Mutations in a minibinder against a Sphingomonadaceae DUF4262 domain-containing protein

A tyrosine on a helix near the amino terminus was the landmark of this site on the DUF4262 domain-containing protein from Sphingomonadaceae. Near it lay a strand with backbone groups available for pairing. All structures and outcomes here were computed, and none was measured in an assay.

Target sequence: MTEARPLNDYEIKLLENIQTSGFQITGVFDPEGANSPFCYSIGFTESIRQPEVIVVGLDGNLMGSMIRETFRQCRDEGLELADWAVADELLDGFPCVLRKVHPSWIVPDYFNSAMWFHRRYFGQELVAAMQIVWPCPQTALFPWDEDCPDDVVEAQLPMMLPRVAA

Starting binder, 86 residues: ELKVQVKKKVNDKGSIGIAVKVKFDGKSLGVEEVFINKDTPDYDDFDFDFDDDDDDDFDPNTKDSLLKSVVDNAIEQFDYFFYRRR

Structure prediction before any mutation:
């Protein structure tokens, strides 16, 4: 069913922010620490014709900064958000790797406002999202590398793989 | 029973940060933070800490319709997490 009802103030502000800034970021945090924090973008699909992005397991300031810089590199430097693409300068001294988010993770739990926006503007479900995967700062190893420290692996949801817990 | 706490801040650049903490039966389900600004979120300006005191309790009769809409969205975020997946 389409949402033909009048937009509420959040929806109006979200659309205005995407129009003026190109995107909005939503962060979801667990103060009790049971679930990894994450931030995702809303509006990349319209403003720069790229997948939405999600970052998991870092401080909120850093995750937000990484999403902002990703937008800038796509807009200004021609970065293409494709599976296994490398993005430099999102973190000081280390590249990040973009991984295609498996469709099983594109659910309201992780992309609620981005899914609303995509349905509103494109009339179809959001299917294009990328995880920005960060490496261990001490070893430069990624979660798929054999010796990647457990805390780096466990901080990040493996969103490129089918979601098994649901 | 569902309980909601909310904080809102506007920084010197006019960016708006809203944090919504949702609890069910006294247990935190999580915090959703949204940032409405012209360029980029600045989380340093929006360091939201929730304590257990009642000052942050959401007033459902608020005339701040943006705040109410963000709260409604956060409740939807966490209701989907617990009701639709089960």

The binder's third strand paired with target Gly27 and Phe29. Its helix lay across the landmark, target Tyr10, and extended to target Pro108 and Asp109. Every mutation was made in the binder, and each design was compared with the baseline, the best design up to that point. Mutations were carried forward only when their design became the baseline.

1. The first design changed leucine 66 to serine and serine 69 to asparagine, both in the helix. Leu66 had packed against target Asp9, Tyr10 and Lys13, while Ser69 touched target Asn8 and Tyr10 and hydrogen-bonded to the Asp9 backbone. Predicted affinity fell sharply, and the binder could not be placed reliably. Lost nonpolar cover or crowding by asparagine could each have been responsible.

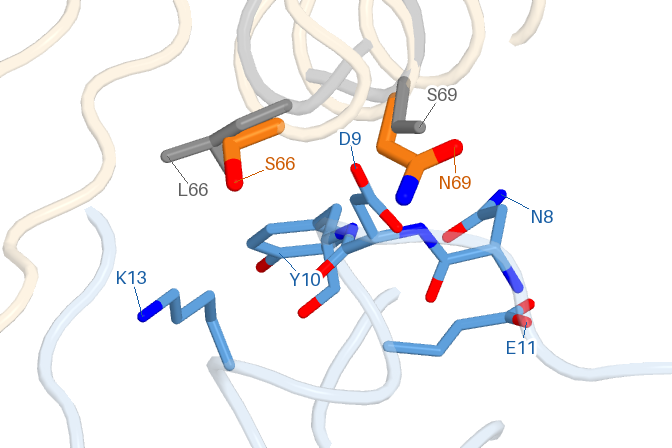
Leucine 66 to serine and serine 69 to asparagine are shown near target Asp9, Tyr10 and Lys13, with old side chains gray, new ones orange and target residues blue. Here and below, any dashes link polar atoms that lie close in one sampled model; the text follows the consensus of the predictions, so the two can differ.

2. Arginine 85, near the binder's end and without a steady target contact, was mutated to glutamate. Predicted affinity stayed about level. Glu85 also found no partner, which probably explained why reversing the charge mattered so little.

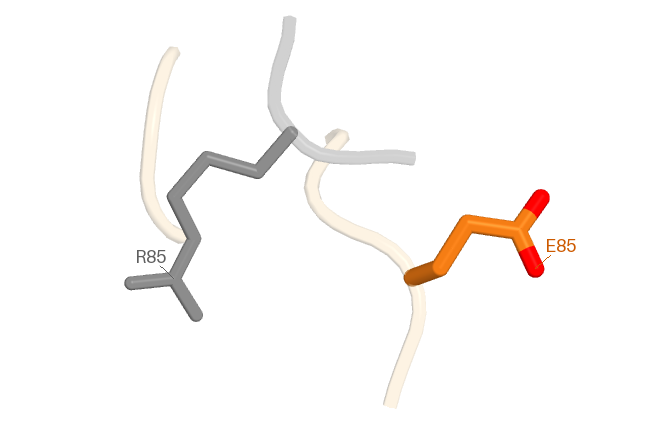
Arginine 85 to glutamate is shown with no target residue close enough to draw.

3. Aspartate 55, a loop residue with no lasting hold on the target, was changed to tryptophan. This design outperformed the start in silico and became the baseline. Trp55 made no steady contact either, and binder Ile36 lost its packing on target Asn17, so the contacts did not explain the gain.

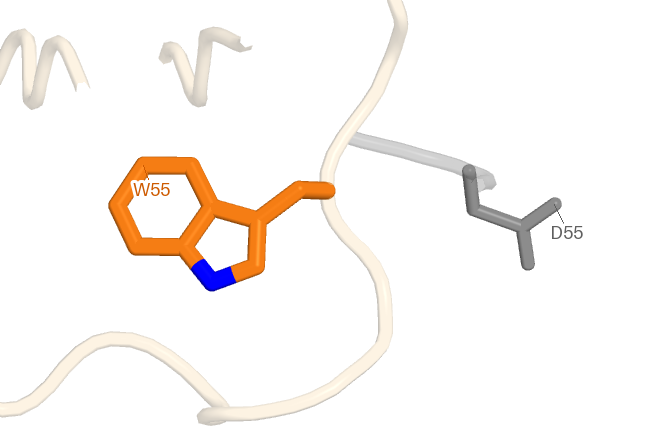
Aspartate 55 to tryptophan is shown without target residues, none being nearby.

4. Two loop mutations came together, isoleucine 36 to valine and aspartate 45 to glutamate. Ile36 had rested on target Lys13, whereas Asp45 had no regular partner. The pair was predicted to weaken binding severely. No dependable pose emerged, leaving it unclear how such conservative changes acted or which one mattered.

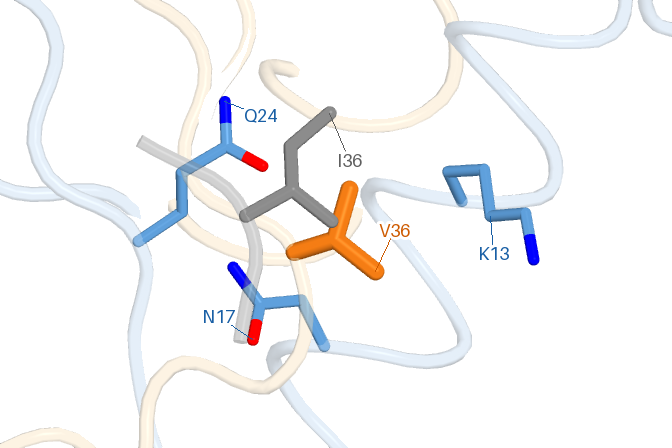
Isoleucine 36 to valine is shown near target Lys13, Asn17 and Gln24.

5. The next design took aspartate 42 to tyrosine and phenylalanine 81 to aspartate. Asp42 had no steady contact, but Phe81, in the helix, packed against target Asp109 and Tyr110. The design was predicted to destabilize the complex greatly, and its placement was uncertain. Replacing an aromatic ring with a carboxylate beside target Asp109 plausibly traded packing for repulsion, although Tyr42 may have contributed.

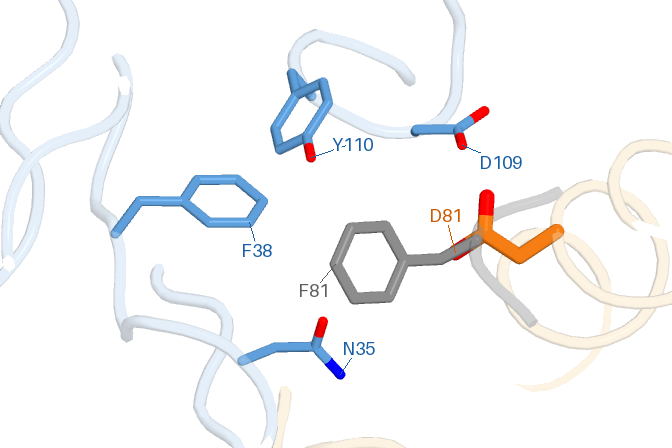
Phenylalanine 81 to aspartate is shown near target Phe38, Asp109 and Tyr110.

6. In the third strand, glutamate 32 was changed to tryptophan and valine 34 to proline. Both had touched target Thr26, and Val34 had also packed on target Tyr10. Predicted affinity rose steeply, and both mutations joined Trp55 in the baseline. The pose shifted, and the backbone bonds to target Phe29 and Gly27 passed from binder residues 31 and 33 to Gly30 and Trp32. Trp32 packed on target Gly27 and Cys39, while Pro34 packed on target Ile25 and hydrogen-bonded through its backbone to target Asn17 and Gln24. The indole probably filled space left open by the glycine, and proline, lacking an amide hydrogen, may have favored the new strand register. Neither was tested alone.

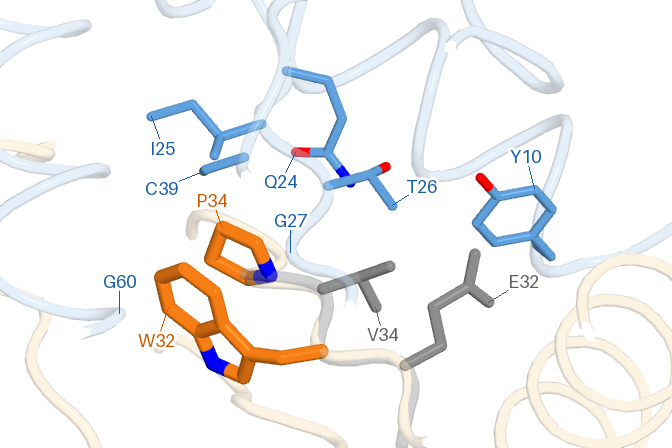
Glutamate 32 to tryptophan and valine 34 to proline are shown beside target Gln24, Ile25, Gly27 and Cys39.

7. Phenylalanine 35 and serine 65 were each mutated to histidine. Phe35 had packed on target Tyr10 and Lys13, and Ser65 had hydrogen-bonded to target Asp9. The design underperformed badly in silico. In an altered pose, His35 only grazed target Asn112, His65 lay on target Pro108, and important contacts of binder Trp32 and Pro34 disappeared. A more polar ring may have suited Tyr10 poorly, but the two effects could not be separated.

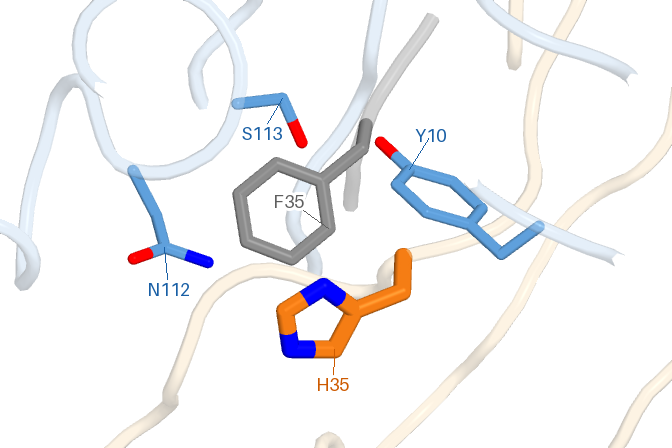
Phenylalanine 35 to histidine is shown with target Tyr10, Asn112 and Ser113.

8. Leucine 29, which packed on target Val28, was changed to serine, and aspartate 44, which brushed target Arg68, to asparagine. Predicted binding was essentially unchanged. Ser29 made only glancing contact with target Phe29 and Pro31, while Asn44 packed on target Asn61. New backbone bonds from the binder's loop to target Arg68 may have offset the losses, which included Glu33's hydrogen bonds to target Tyr10 and Gln24.

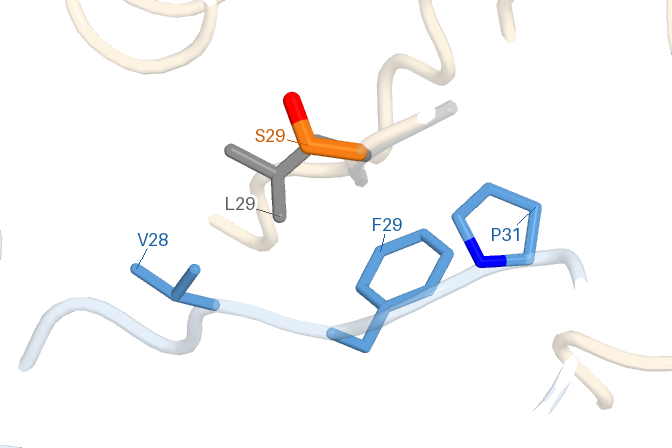
Leucine 29 to serine is shown near target Val28, Phe29 and Pro31.

9. In the helix, serine 69 went to glycine and asparagine 73 to leucine. Both had packed on target Tyr10, and Ser69 had also touched target Asn8 and hydrogen-bonded to the Tyr10 backbone. Together they were predicted to diminish binding markedly. Leu73 packed on target Tyr10 and Trp116 and the Gly69 backbone bonded to target Asn8, but the binder moved and Pro34 lost its bond to target Asn17. Removing the hydroxyl may have loosened the helix's anchorage, or leucine may have drawn it toward another patch.

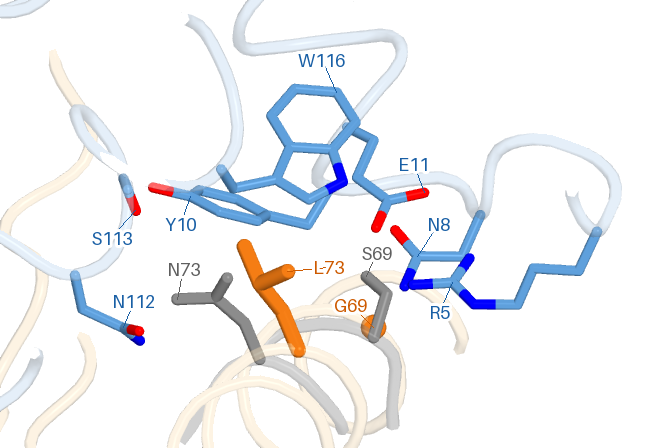
Serine 69 to glycine and asparagine 73 to leucine are shown near target Asn8, Tyr10 and Trp116.

10. Valine 31, in light contact with the target strand from Thr26 to Phe29, was mutated to aspartate. Predicted affinity dropped steeply, with no trustworthy pose. Valine favors strands, whereas aspartate suits them poorly and is costly to bury, so the mutation probably disturbed the backbone pairing on either side.

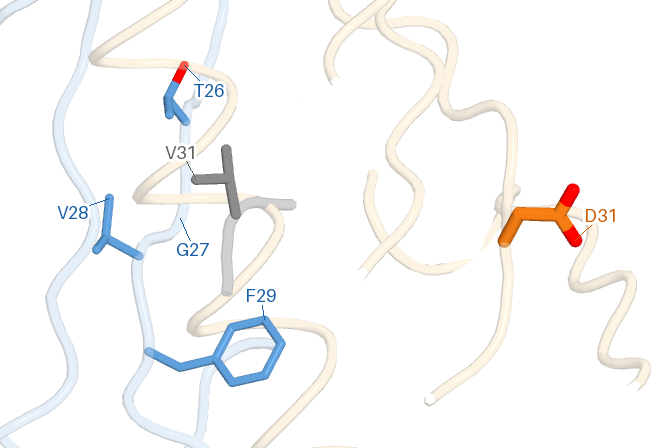
Valine 31 to aspartate is shown alongside target Thr26, Gly27, Val28 and Phe29.

11. Glutamate 33 was changed to asparagine. It had hydrogen-bonded to target Tyr10, Gln24 and Thr26 and packed on the tyrosine and threonine. The mutation was predicted to destabilize the complex severely, and the model settled on no clear arrangement. The shorter amide may have fitted this polar cluster, or the strand itself, poorly.

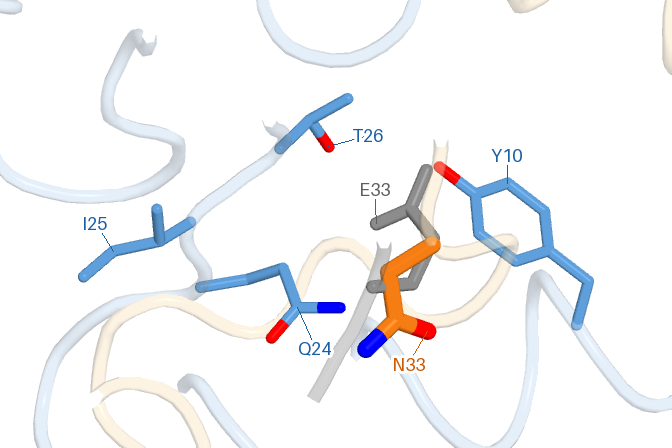
Glutamate 33 to asparagine is shown near target Tyr10, Gln24 and Thr26.

12. Glycine 30 to methionine was combined with serine 65 to lysine. Gly30 had paired with the backbone of target Phe29, and Ser65 had hydrogen-bonded to target Asp9. In silico, the design performed about as well as the baseline. Met30 kept the pairing and packed on target Phe29 and Pro31, but binder Lys21 lost those same contacts, suggesting an even exchange. Lys65 lay against target Asp9, so the serine's bond appeared dispensable.

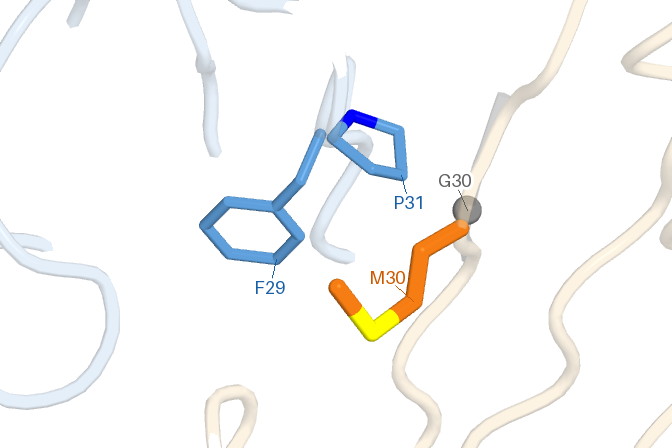
Glycine 30 to methionine is shown beside target Phe29 and Pro31.

13. Glutamate 33 was mutated to serine, and phenylalanine 48 to threonine. Glu33 had engaged target Tyr10, Gln24 and Thr26, and the Phe48 backbone had bonded to target Asn61. Predicted affinity hardly moved. Ser33 only skimmed the polar cluster, while Thr48 kept the backbone bond and added hydrogen bonds and packing with target Asn61. Either threonine compensated, or asparagine had been harmful at position 33 for reasons beyond the loss of glutamate's bonds.

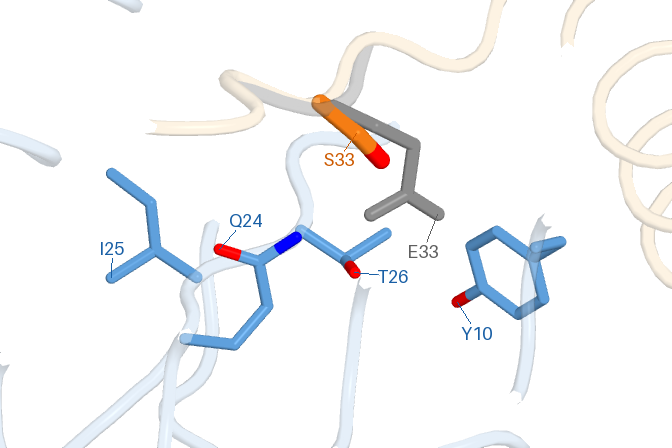
Glutamate 33 to serine is shown near target Tyr10, Gln24 and Thr26.

14. Phenylalanine 46, a loop residue that just reached target Arg68, was changed to valine. The design fell far below the baseline in silico. Val46 had no steady contact, the pose changed, and binder Glu33 parted from target Tyr10. So faint an original contact hardly explained the loss; the ring may instead have supported the binder's own loop.

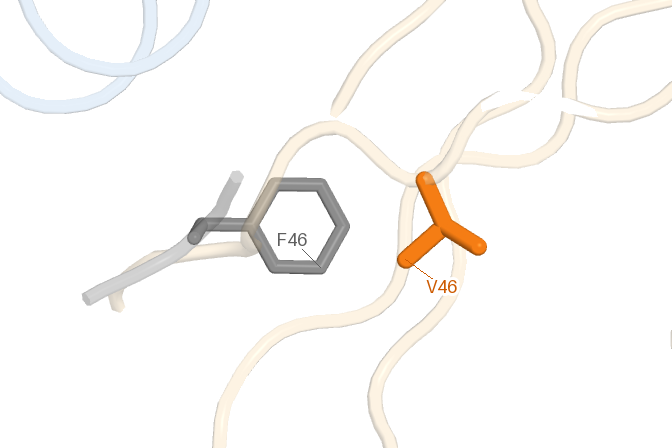
Phenylalanine 46 to valine is shown with no target residue in drawing range.

15. Isoleucine 36 and arginine 85 were both mutated to leucine. Ile36 had packed on target Asn17 and bonded to it through the backbone. Arg85 had by now formed a salt bridge with target Asp109, though close to target Arg163. The design had little effect on predicted binding. Leu36 kept the backbone bond, and Leu85 lost contact. Repulsion from Arg163 may have left the salt bridge worth little.

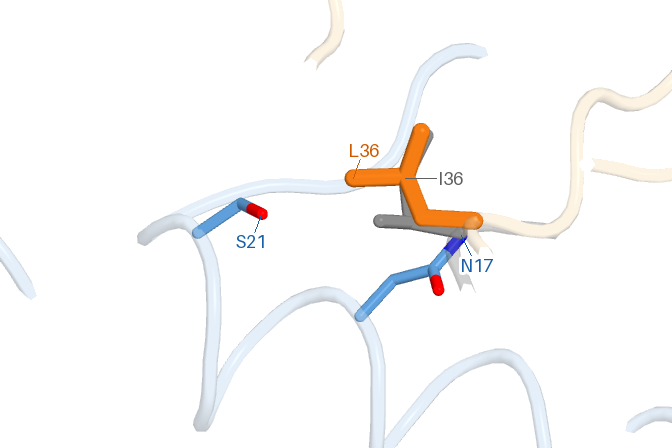
Isoleucine 36 to leucine is shown near target Asn17 and Ser21.

16. Isoleucine 36, with its packing and backbone bond to target Asn17, was changed to asparagine. The predicted stability of the complex remained about the same. Asn36 retained the backbone bond and exchanged the packing for a hydrogen bond to target Ser21. In this pose, the main chain seemed to matter more than the side chain.

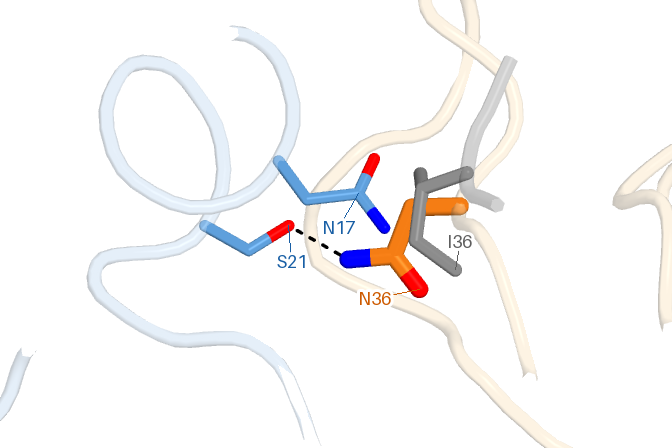
Isoleucine 36 to asparagine is shown beside target Asn17 and Ser21.

The best design overall was design 6, carrying aspartate 55 to tryptophan, glutamate 32 to tryptophan and valine 34 to proline. It far outperformed the start in silico, with a confidently predicted interface in which Trp55 now packed on target Phe29.

Final sequence: ELKVQVKKKVNDKGSIGIAVKVKFDGKSLGVWEPFINKDTPDYDDFDFDFDDDDWDDFDPNTKDSLLKSVVDNAIEQFDYFFYRRR

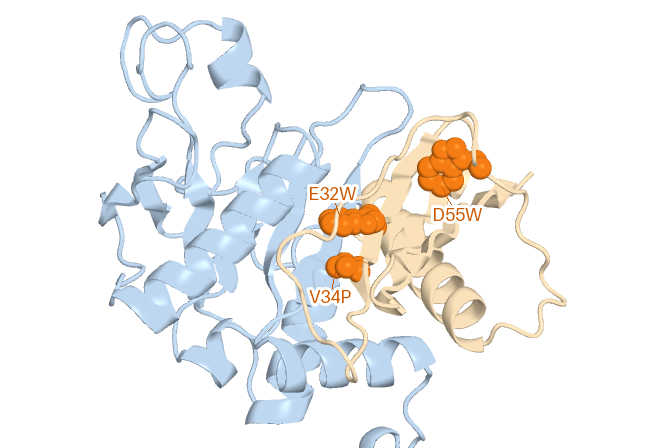
The final complex is shown with the target pale blue, the binder pale orange and the side chains that differ from the start as orange spheres.

The predictions favored a binder strand paired with target Gly27 and Phe29, bearing strand-forming Val31, a large aromatic at position 32 over target Gly27 and Cys39, and Pro34 against target Ile25. Around target Tyr10 they favored nonpolar Phe35 and Leu66 and polar Glu33, Ser69 and Asn73. Aromatics were also preferred at binder positions 46, 55 and 81, the last beside target Tyr110. Much of this evidence came from paired mutations, and only the effects of Trp55, Val31, Glu33 and Phe46 were isolated.

Binder positions 29, 30, 44, 48, 65 and 85 each accepted a substitution, and position 36 accepted leucine or asparagine in the final pose. The predictions argued against aspartate at position 31, asparagine at 33 and valine at 46 and, less directly, against an acid beside target Asp109 or thinner packing around target Tyr10.